# Recognition of a Nevevirus VRR-NUC protein by a nanobody

The surface covered by the nanobody on the VRR-NUC domain-containing protein from Nevevirus comprised two helices, an intervening strand and the adjoining loops. Both helices displayed acidic side chains beside nonpolar ones.

Target sequence: MNEAKFQNTVLKPRIKDTFPGCIVMKNDPNIIQGIPDLTVLYQDKYALLEVKKSRTAPHQPNQDYYIEEVQNMGGYARFVYPENIEEVLADMNLWFNK

Starting nanobody sequence: QVQLQESGGGLVQAGGSLRLSCAASGRTRFINVMGWFRQAPGKEREFVAAINWRDGSTYDADSVKGRFAISRDNAKNTVYLQMNSLKPEDTAVYYCAASELFFIYDSEKYYEYWGQGTQVTVSS

Structure prediction before any mutation:
């Protein structure tokens, strides 16, 4: 499954089902190169997700930078791919309910 | 991309102590939780202890609470399991594990990286 198909047919529907009423925004890489693909707004928090087609898919250097910077700010940010989606959604649920 | 190497296992008498170490190498910048699991012969692997890198919180299984303590040396990317007041039922292979998740620590399915294990044998 390619990255775009995973994002649009699996990940986004699962996010909306898991977090009813959330807002999912697609971030524009032409404005901030390497920005994570998705911002999820839910309740009083956010999560940034960089979507990959697999666990072993290569990272662009500035993707690592933004994920790490958001984590250092105390925010939720991470990579998500088909192999870890269930784990990531469970982890995000704990984040949003802190 | 992350390699975990345990050390410090061995044979010890009941009531004794051991300290296990687990060194992480490779792509460690996104690891947020490290933990210890153990597996006795004929039993399922069970959670022992975990530490959250961000806030330093530690979590212990009820069976080891008060006897085992997990700690971290941030400069060495190493976690330790101090095991005191050892009992024969603590005999097991101890596995180090690491996760990029933030908040889930007590189920092995949430850990992406695993060491090979180190044997701890507690004689009566």
């Amino acid at each position: 499954m390619n990255e775009a198909k995973f994002q649009n047919t699996v990940l986004k529907p699962r996010i909306k089902d898991t977090f009813p009423g959330c807002i999912v925004m697609k971030n524009d890489p032409n404005i901030i190169q390497g920005i994570p693909d998705l911002t999820v707004l839910y309740q009083d928090k956010y999560a940034l997700l960089e979507v990959k087609k697999s666990r072993t898919a290569p990272h662009q250097p500035n993707q690592d930078y933004y994920i790490e910077e958001v984590q250092n700010m105390g925010g939720y940010a991470r990579f998500v791919y088909p192999e870890n989606i269930e784990e990531v959604l469970a982890d995000m649920n704990l984040w949003f309910n802190k | 991309q992350v390699q975990l190497q345990e050390s410090g296992g061995g044979l010890v008498q009941a009531g004794g102590s051991l300290r296990l170490s687990c060194a992480a190498s490779g792509r460690t910048r996104f690891i947020n939780v490290m933990g210890w699991f153990r597996q006795a012969p004929g039993k399922e692997r069970e959670f022992v202890a975990a530490i959250n890198w961000r806030d330093g919180s530690t979590y212990d299984a009820d069976s080891v609470k008060g006897r085992f303590a997990i700690s971290r040396d941030n400069a060495k990317n190493t976690v330790y399991l101090q095991m005191n007041s050892l009992k024969p039922e603590d005999t097991a292979v101890y596995y180090c594990a690491a996760s990029e998740l933030f908040f889930i620590y007590d189920s092995e399915k949430y850990y992406e990286y695993w060491g090979q294990g180190t044997q701890v044998t507690v004689s009566s």

Residues were numbered sequentially along each chain, rather than by an antibody scheme. All structures were modeled, and the effects on binding were computed estimates that had not been tested by experiment.

In the starting model, the binder's CDR1 residues R27, R29 and F30 faced the helix bearing target D64, I67 and E68. CDR3 reached target R78 on the strand and covered the C-terminal helix, from target E87 to W95. Each candidate was made from the incumbent, the best design up to that point, and compared with it. Its substitutions were carried forward only if it replaced the incumbent.

## The binder's loops across the two helices

The first candidate combined R54L with F103L and was predicted to be deleterious. In the incumbent, binder R54 had lain against target Q71 and hydrogen-bonded to its backbone, while the F103 ring had sat among target Y76, D91, L94, W95 and K98. The candidate could not be placed reliably on the target, and neither substitution could be blamed separately.

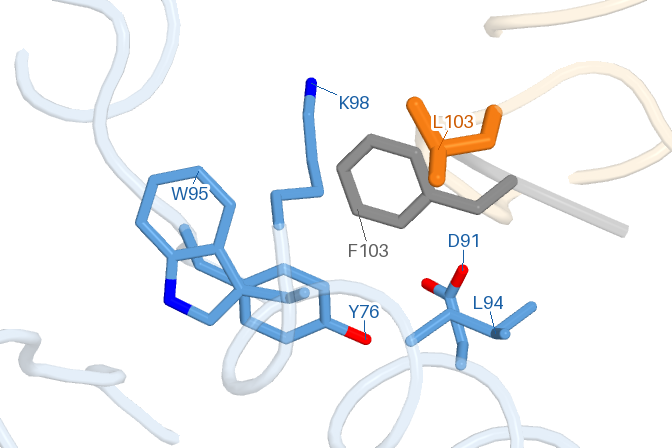
F103L beside target Y76, D91, L94, W95 and K98, with the old side chain in gray, the new one in orange and target residues in blue. Only one of the repeated predictions is pictured each time, with dashes for its possible hydrogen bonds; the discussion ignores those that don't recur across predictions.

L101F, in CDR3, was computed to be strongly favorable, and this candidate became the incumbent. Leucine had touched target E87, V88 and D91; phenylalanine kept these neighbors and also reached target R78. The larger ring probably filled the space between helix and strand more completely, and an aromatic face is a good partner for arginine. The gain came although binder F30 lost touch with target F79.

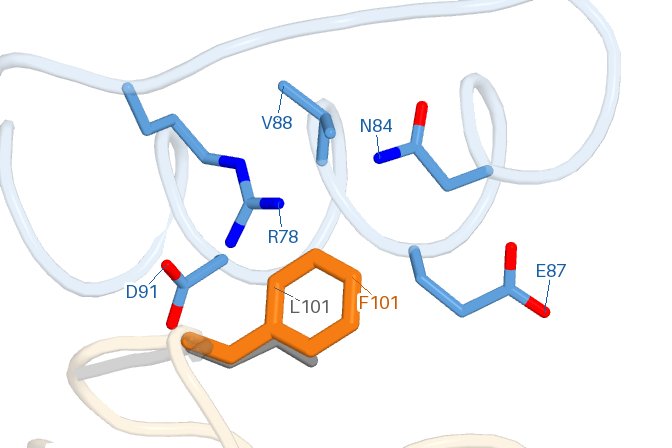
L101F among target R78, N84, E87, V88 and D91.

In CDR1, R29Y was predicted to be deleterious. Arginine had formed salt bridges with target D64 and E68, whereas tyrosine rested against E68 and hydrogen-bonded to its backbone and to target N72. Binder R27 also lost its hydrogen bond to target H59. Neutral hydrogen bonds were apparently a poor exchange for a positive charge beside this acidic helix.

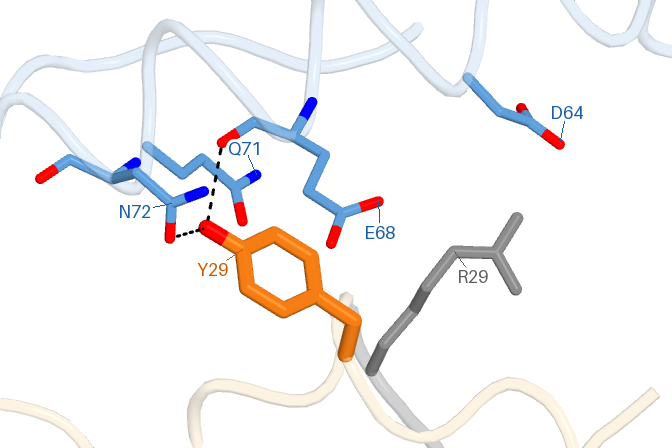
R29Y with target D64, E68, Q71 and N72.

## CDR3 along the C-terminal helix

The candidate carrying I104E was computed to be unfavorable. Isoleucine had covered target E87, A90 and D91 and made a backbone hydrogen bond to D91, while glutamate touched only target L94. Placing a carboxylate near two acidic residues plausibly cost more than was recovered by the return of binder F30 to target F79.

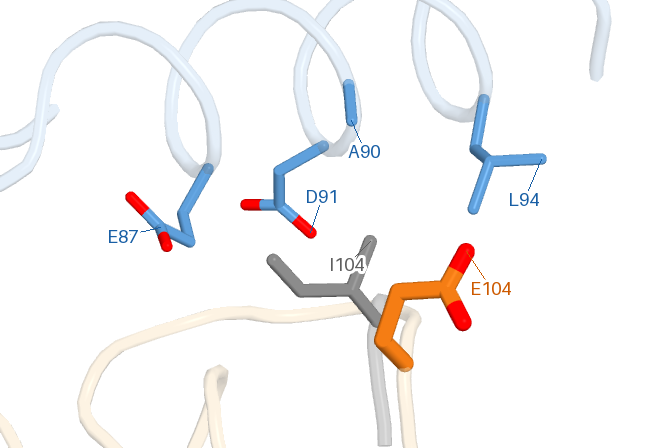
I104E beside target E87, A90, D91 and L94.

At the same position, I104N was also predicted to be deleterious. Asparagine merely grazed target A90, D91 and L94, although binder F30 again regained target F79. Because this side chain was uncharged, repulsion could not account for both results, and the loss of isoleucine's nonpolar bulk was the likelier common cause.

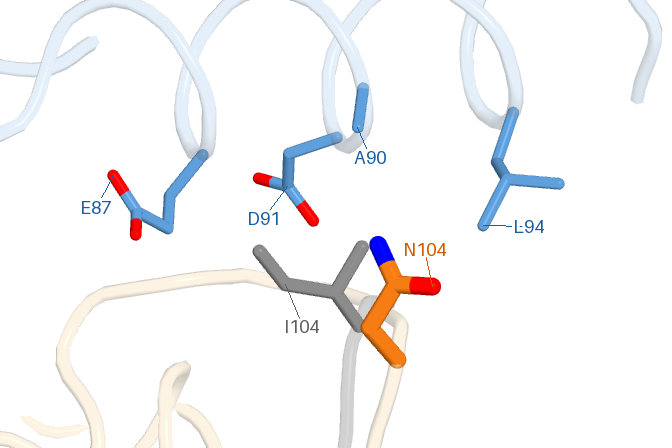
I104N beside target E87, A90, D91 and L94.

Together, F102R and Y110F were predicted to be beneficial, and both entered the incumbent. Binder F102 had leaned on target Q71 and Y76. Arginine kept the Y76 contact and the backbone hydrogen bond to target D91, left Q71, reached target W95 and hydrogen-bonded to the backbone of target G75. Its aliphatic stem and polar tip seemed suited to aromatic residues bordering an accessible backbone. At position 110, phenylalanine touched target A90 as well as E87, and elsewhere binder R27 settled against target H59. This candidate alone could not apportion the credit.

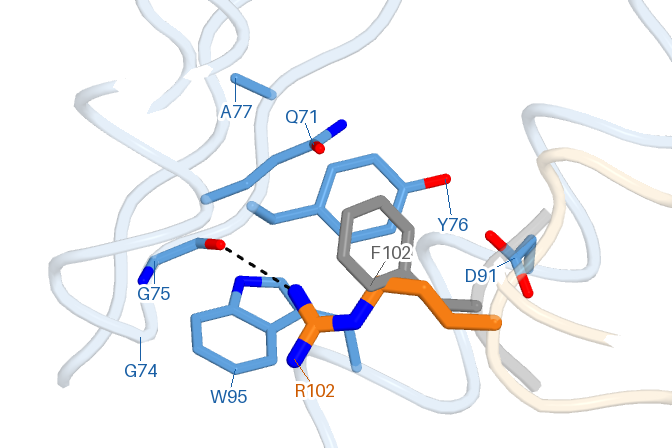
F102R with target Q71, G74, G75, Y76, A77, D91 and W95.

## CDR3 at the strand

Shortening an acidic side chain through E100D was computed to be strongly unfavorable. Aspartate retained the backbone hydrogen bond to target R78 and even added a salt bridge with it. Meanwhile, binder E112 gained a hydrogen bond to target Y81 and lost a backbone hydrogen bond to target R55. These contacts did not explain so large a penalty.

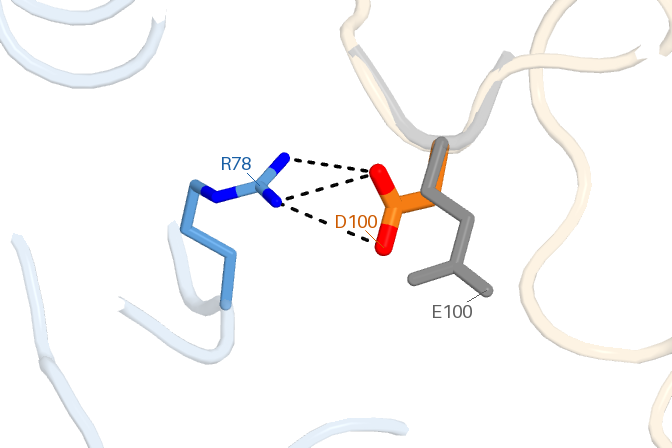
E100D next to target R78.

The pairing of E100N with F103L was predicted to be deleterious. Asparagine hydrogen-bonded to target Q71 in place of R78, and leucine kept only target L94 from the ring's broad set of neighbors, losing the backbone bond to target D91 too. The whole binder shifted, with Y105 engaging target D91 and R29 giving up its salt bridge to target D64. Either substitution, or both, could have driven the rearrangement.

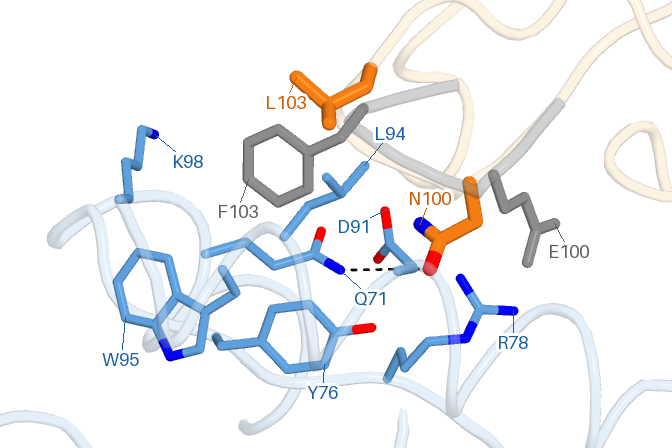
F103L and E100N with target Q71, Y76, R78, D91, L94, W95 and K98.

## The flank of CDR3 and the CDR2 loop

F110Y, which restored the starting residue, was computed to be unfavorable. Both rings touched target E87 and A90, so the contacts offered no explanation, though the hydroxyl may have been costly to shield from water. The comparison did isolate position 110: with binder R102 present, phenylalanine was preferred in its own right.

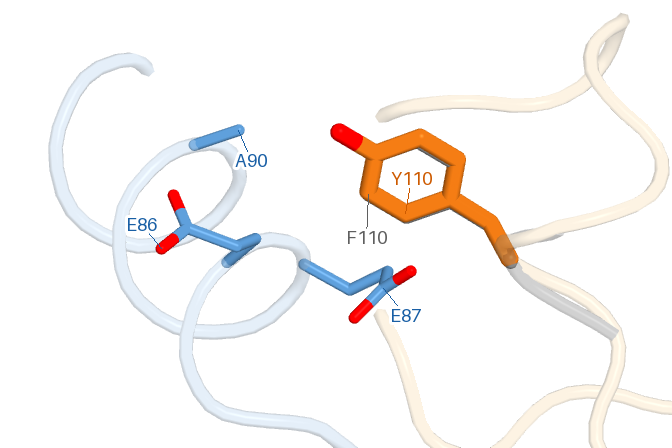
F110Y near target E86, E87 and A90.

In CDR2, W53T was predicted to be neutral, and the incumbent was retained. Neither tryptophan nor threonine made a persistent contact with the target, which probably explained the tolerance of so large a change in size. Binder R27 lost its close packing against target H59 without evident cost.

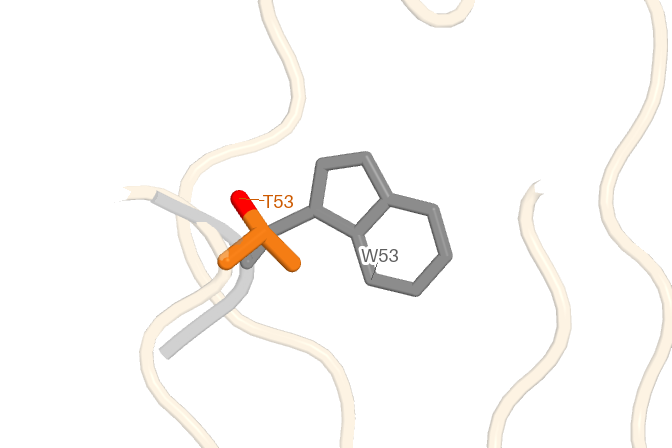
W53T, with no target residue near enough to be drawn.

The I104R candidate was predicted to be strongly deleterious. Isoleucine had lain against target A90 and L94 in the incumbent, and with arginine no dependable binding arrangement emerged. Acidic, neutral polar and basic replacements had now all fared worse, suggesting that this position needed nonpolar character despite the acidic residues nearby.

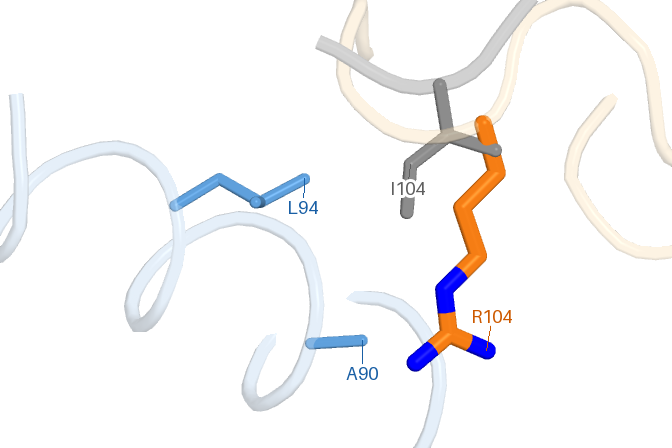
I104R laid onto the incumbent's pose, beside target A90 and L94.

## The contact faces of CDR3 and CDR1

A candidate bearing R102T and F110H was computed to be strongly unfavorable. It removed both the arginine that had spanned target G75, Y76 and W95 and the phenyl ring over target E87 and A90. Shorter reach at one site and greater polarity at the other were plausible causes, but the modeled complex was too uncertain to show new contacts.

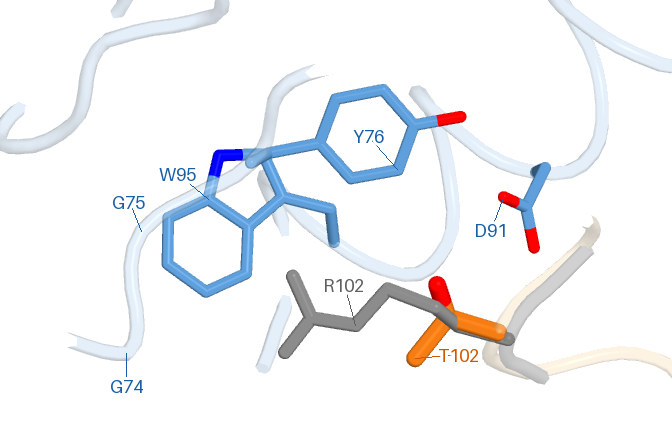
R102T with target G74, G75, Y76, D91 and W95.

R29T combined with F101S was likewise predicted to be strongly deleterious. Threonine touched target E68 but lacked arginine's salt bridges to target D64 and E68. Serine hydrogen-bonded to target R78 and stayed against D91, while losing target E87 and V88. The backbone bond from binder E100 to target R78 also disappeared. Contacts with both helices thus suffered at once, and the damage could not be assigned to one substitution.

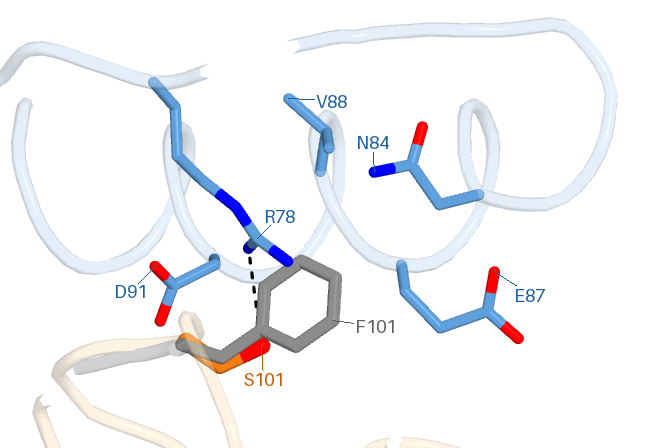
F101S among target R78, N84, E87, V88 and D91.

Exchanging one ring for another, F30H was computed to be unfavorable. Histidine preserved the contacts with target D64, I67 and E68 and added a hydrogen bond to D64, but no longer reached target F79. Binder E112 also lost its backbone bond to target R55. The nonpolar patch formed by I67 and F79 appeared to prefer the larger, less polar ring.

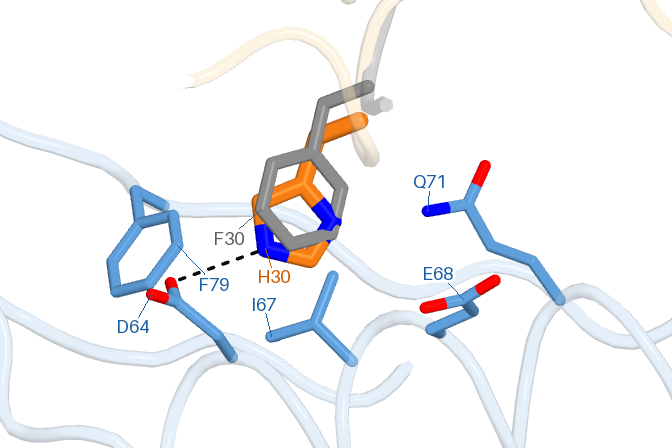
F30H with target D64, I67, E68, Q71 and F79.

The F103Y candidate was predicted to be beneficial and became the incumbent. Tyrosine kept target L94 and W95 and the backbone bond to target D91, but gave up packing against target Y76, D91 and K98. Around it, binder R102 gained a hydrogen bond to the backbone of target G74, and binder Y105 settled against target D91 and hydrogen-bonded to it. Binder I104 lost target L94, and E112 lost its bond to target R55. The benefit may have come from this resettling of the loop, since no new bond to the target involved the added hydroxyl.

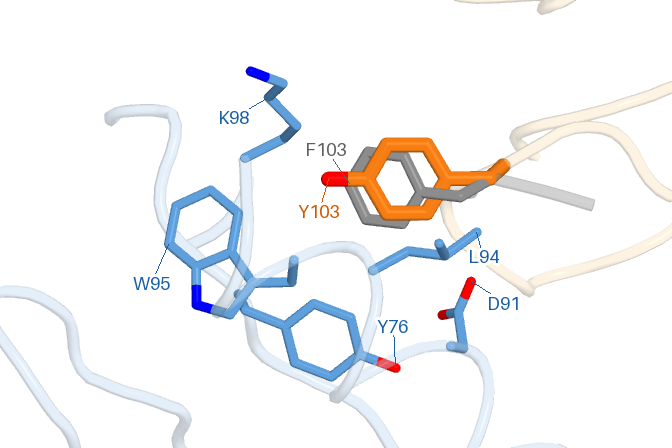
F103Y beside target Y76, D91, L94, W95 and K98.

## The margins of the footprint

For F110N, the computed effect was strongly unfavorable. Phenylalanine had covered target E87 and A90, whereas asparagine only brushed E87. Binder Y105 also lost its hold on target D91 and L94, and new contacts from binder Y103 and I104 did not compensate. As with tyrosine at this position, the result suggested a preference for a wholly nonpolar ring.

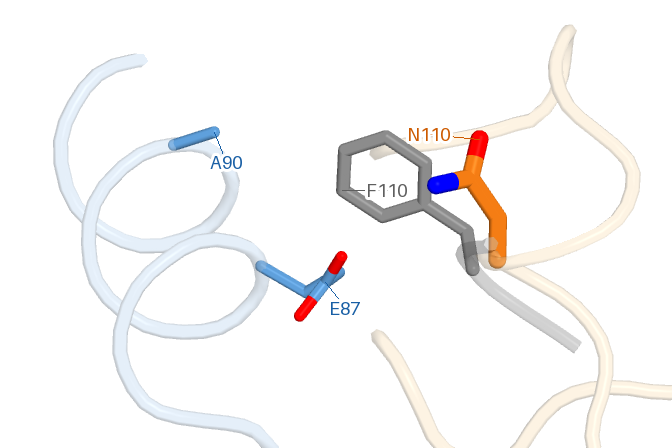
F110N near target E87 and A90.

In CDR1, R27H was predicted to be neutral and was not carried forward. Arginine had made a hydrogen bond to target H59 and a salt bridge with target D64, while histidine found no lasting partner. Those interactions apparently contributed little, perhaps because water competed for them and binder R29 already paired with D64.

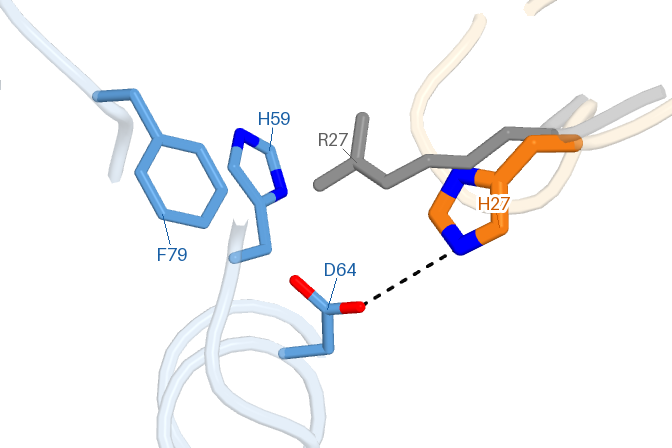
R27H with target H59, D64 and F79.

## The assembled interface

The best design carried L101F, F102R, F103Y and Y110F, all in CDR3. It was computed to be far more favorable than the starting nanobody, and its interface was modeled with confidence.

Final nanobody sequence: QVQLQESGGGLVQAGGSLRLSCAASGRTRFINVMGWFRQAPGKEREFVAAINWRDGSTYDADSVKGRFAISRDNAKNTVYLQMNSLKPEDTAVYYCAASEFRYIYDSEKFYEYWGQGTQVTVSS

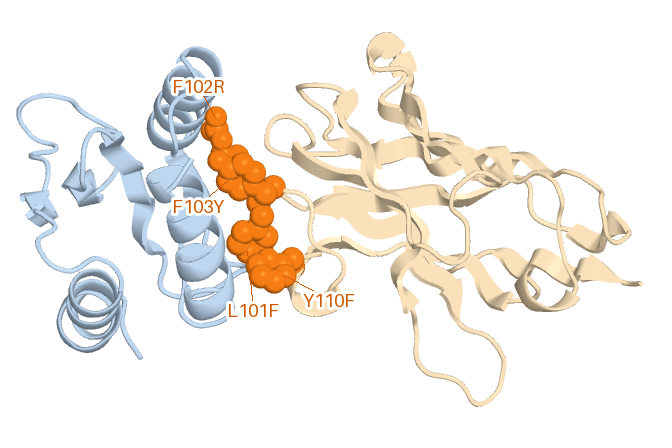
The whole final complex, with the target in pale blue, the binder in pale orange and the side chains that differ from the start as orange spheres.

The predictions favored a binder that covered the target's C-terminal helix with aromatic rings: F101 between target R78 and V88, Y103 against target L94 and W95, and F110 over target E87 and A90. Binder R102, Y103 and Y105 supplied hydrogen bonds to target D91, and R102 also bonded to the target's glycine loop, although its own benefit was never isolated. At the other helix, the models favored a positive charge at binder position 29, facing target D64 and E68, and phenylalanine at position 30, against target I67 and F79. Glutamate was best kept at binder position 100 and isoleucine at 104, whereas positions 27 and 53 each tolerated the substitution tried.

The changes to avoid, according to the predictions, were polar or charged replacements at binder position 104, more polar side chains at 30 and 110, and a shorter acid at 100. Smaller residues at 101, 102 and 103 were also disfavored, though only in paired substitutions. On this surface, an added hydrogen bond or salt bridge was a less reliable sign of predicted improvement than a well-fitted nonpolar side chain.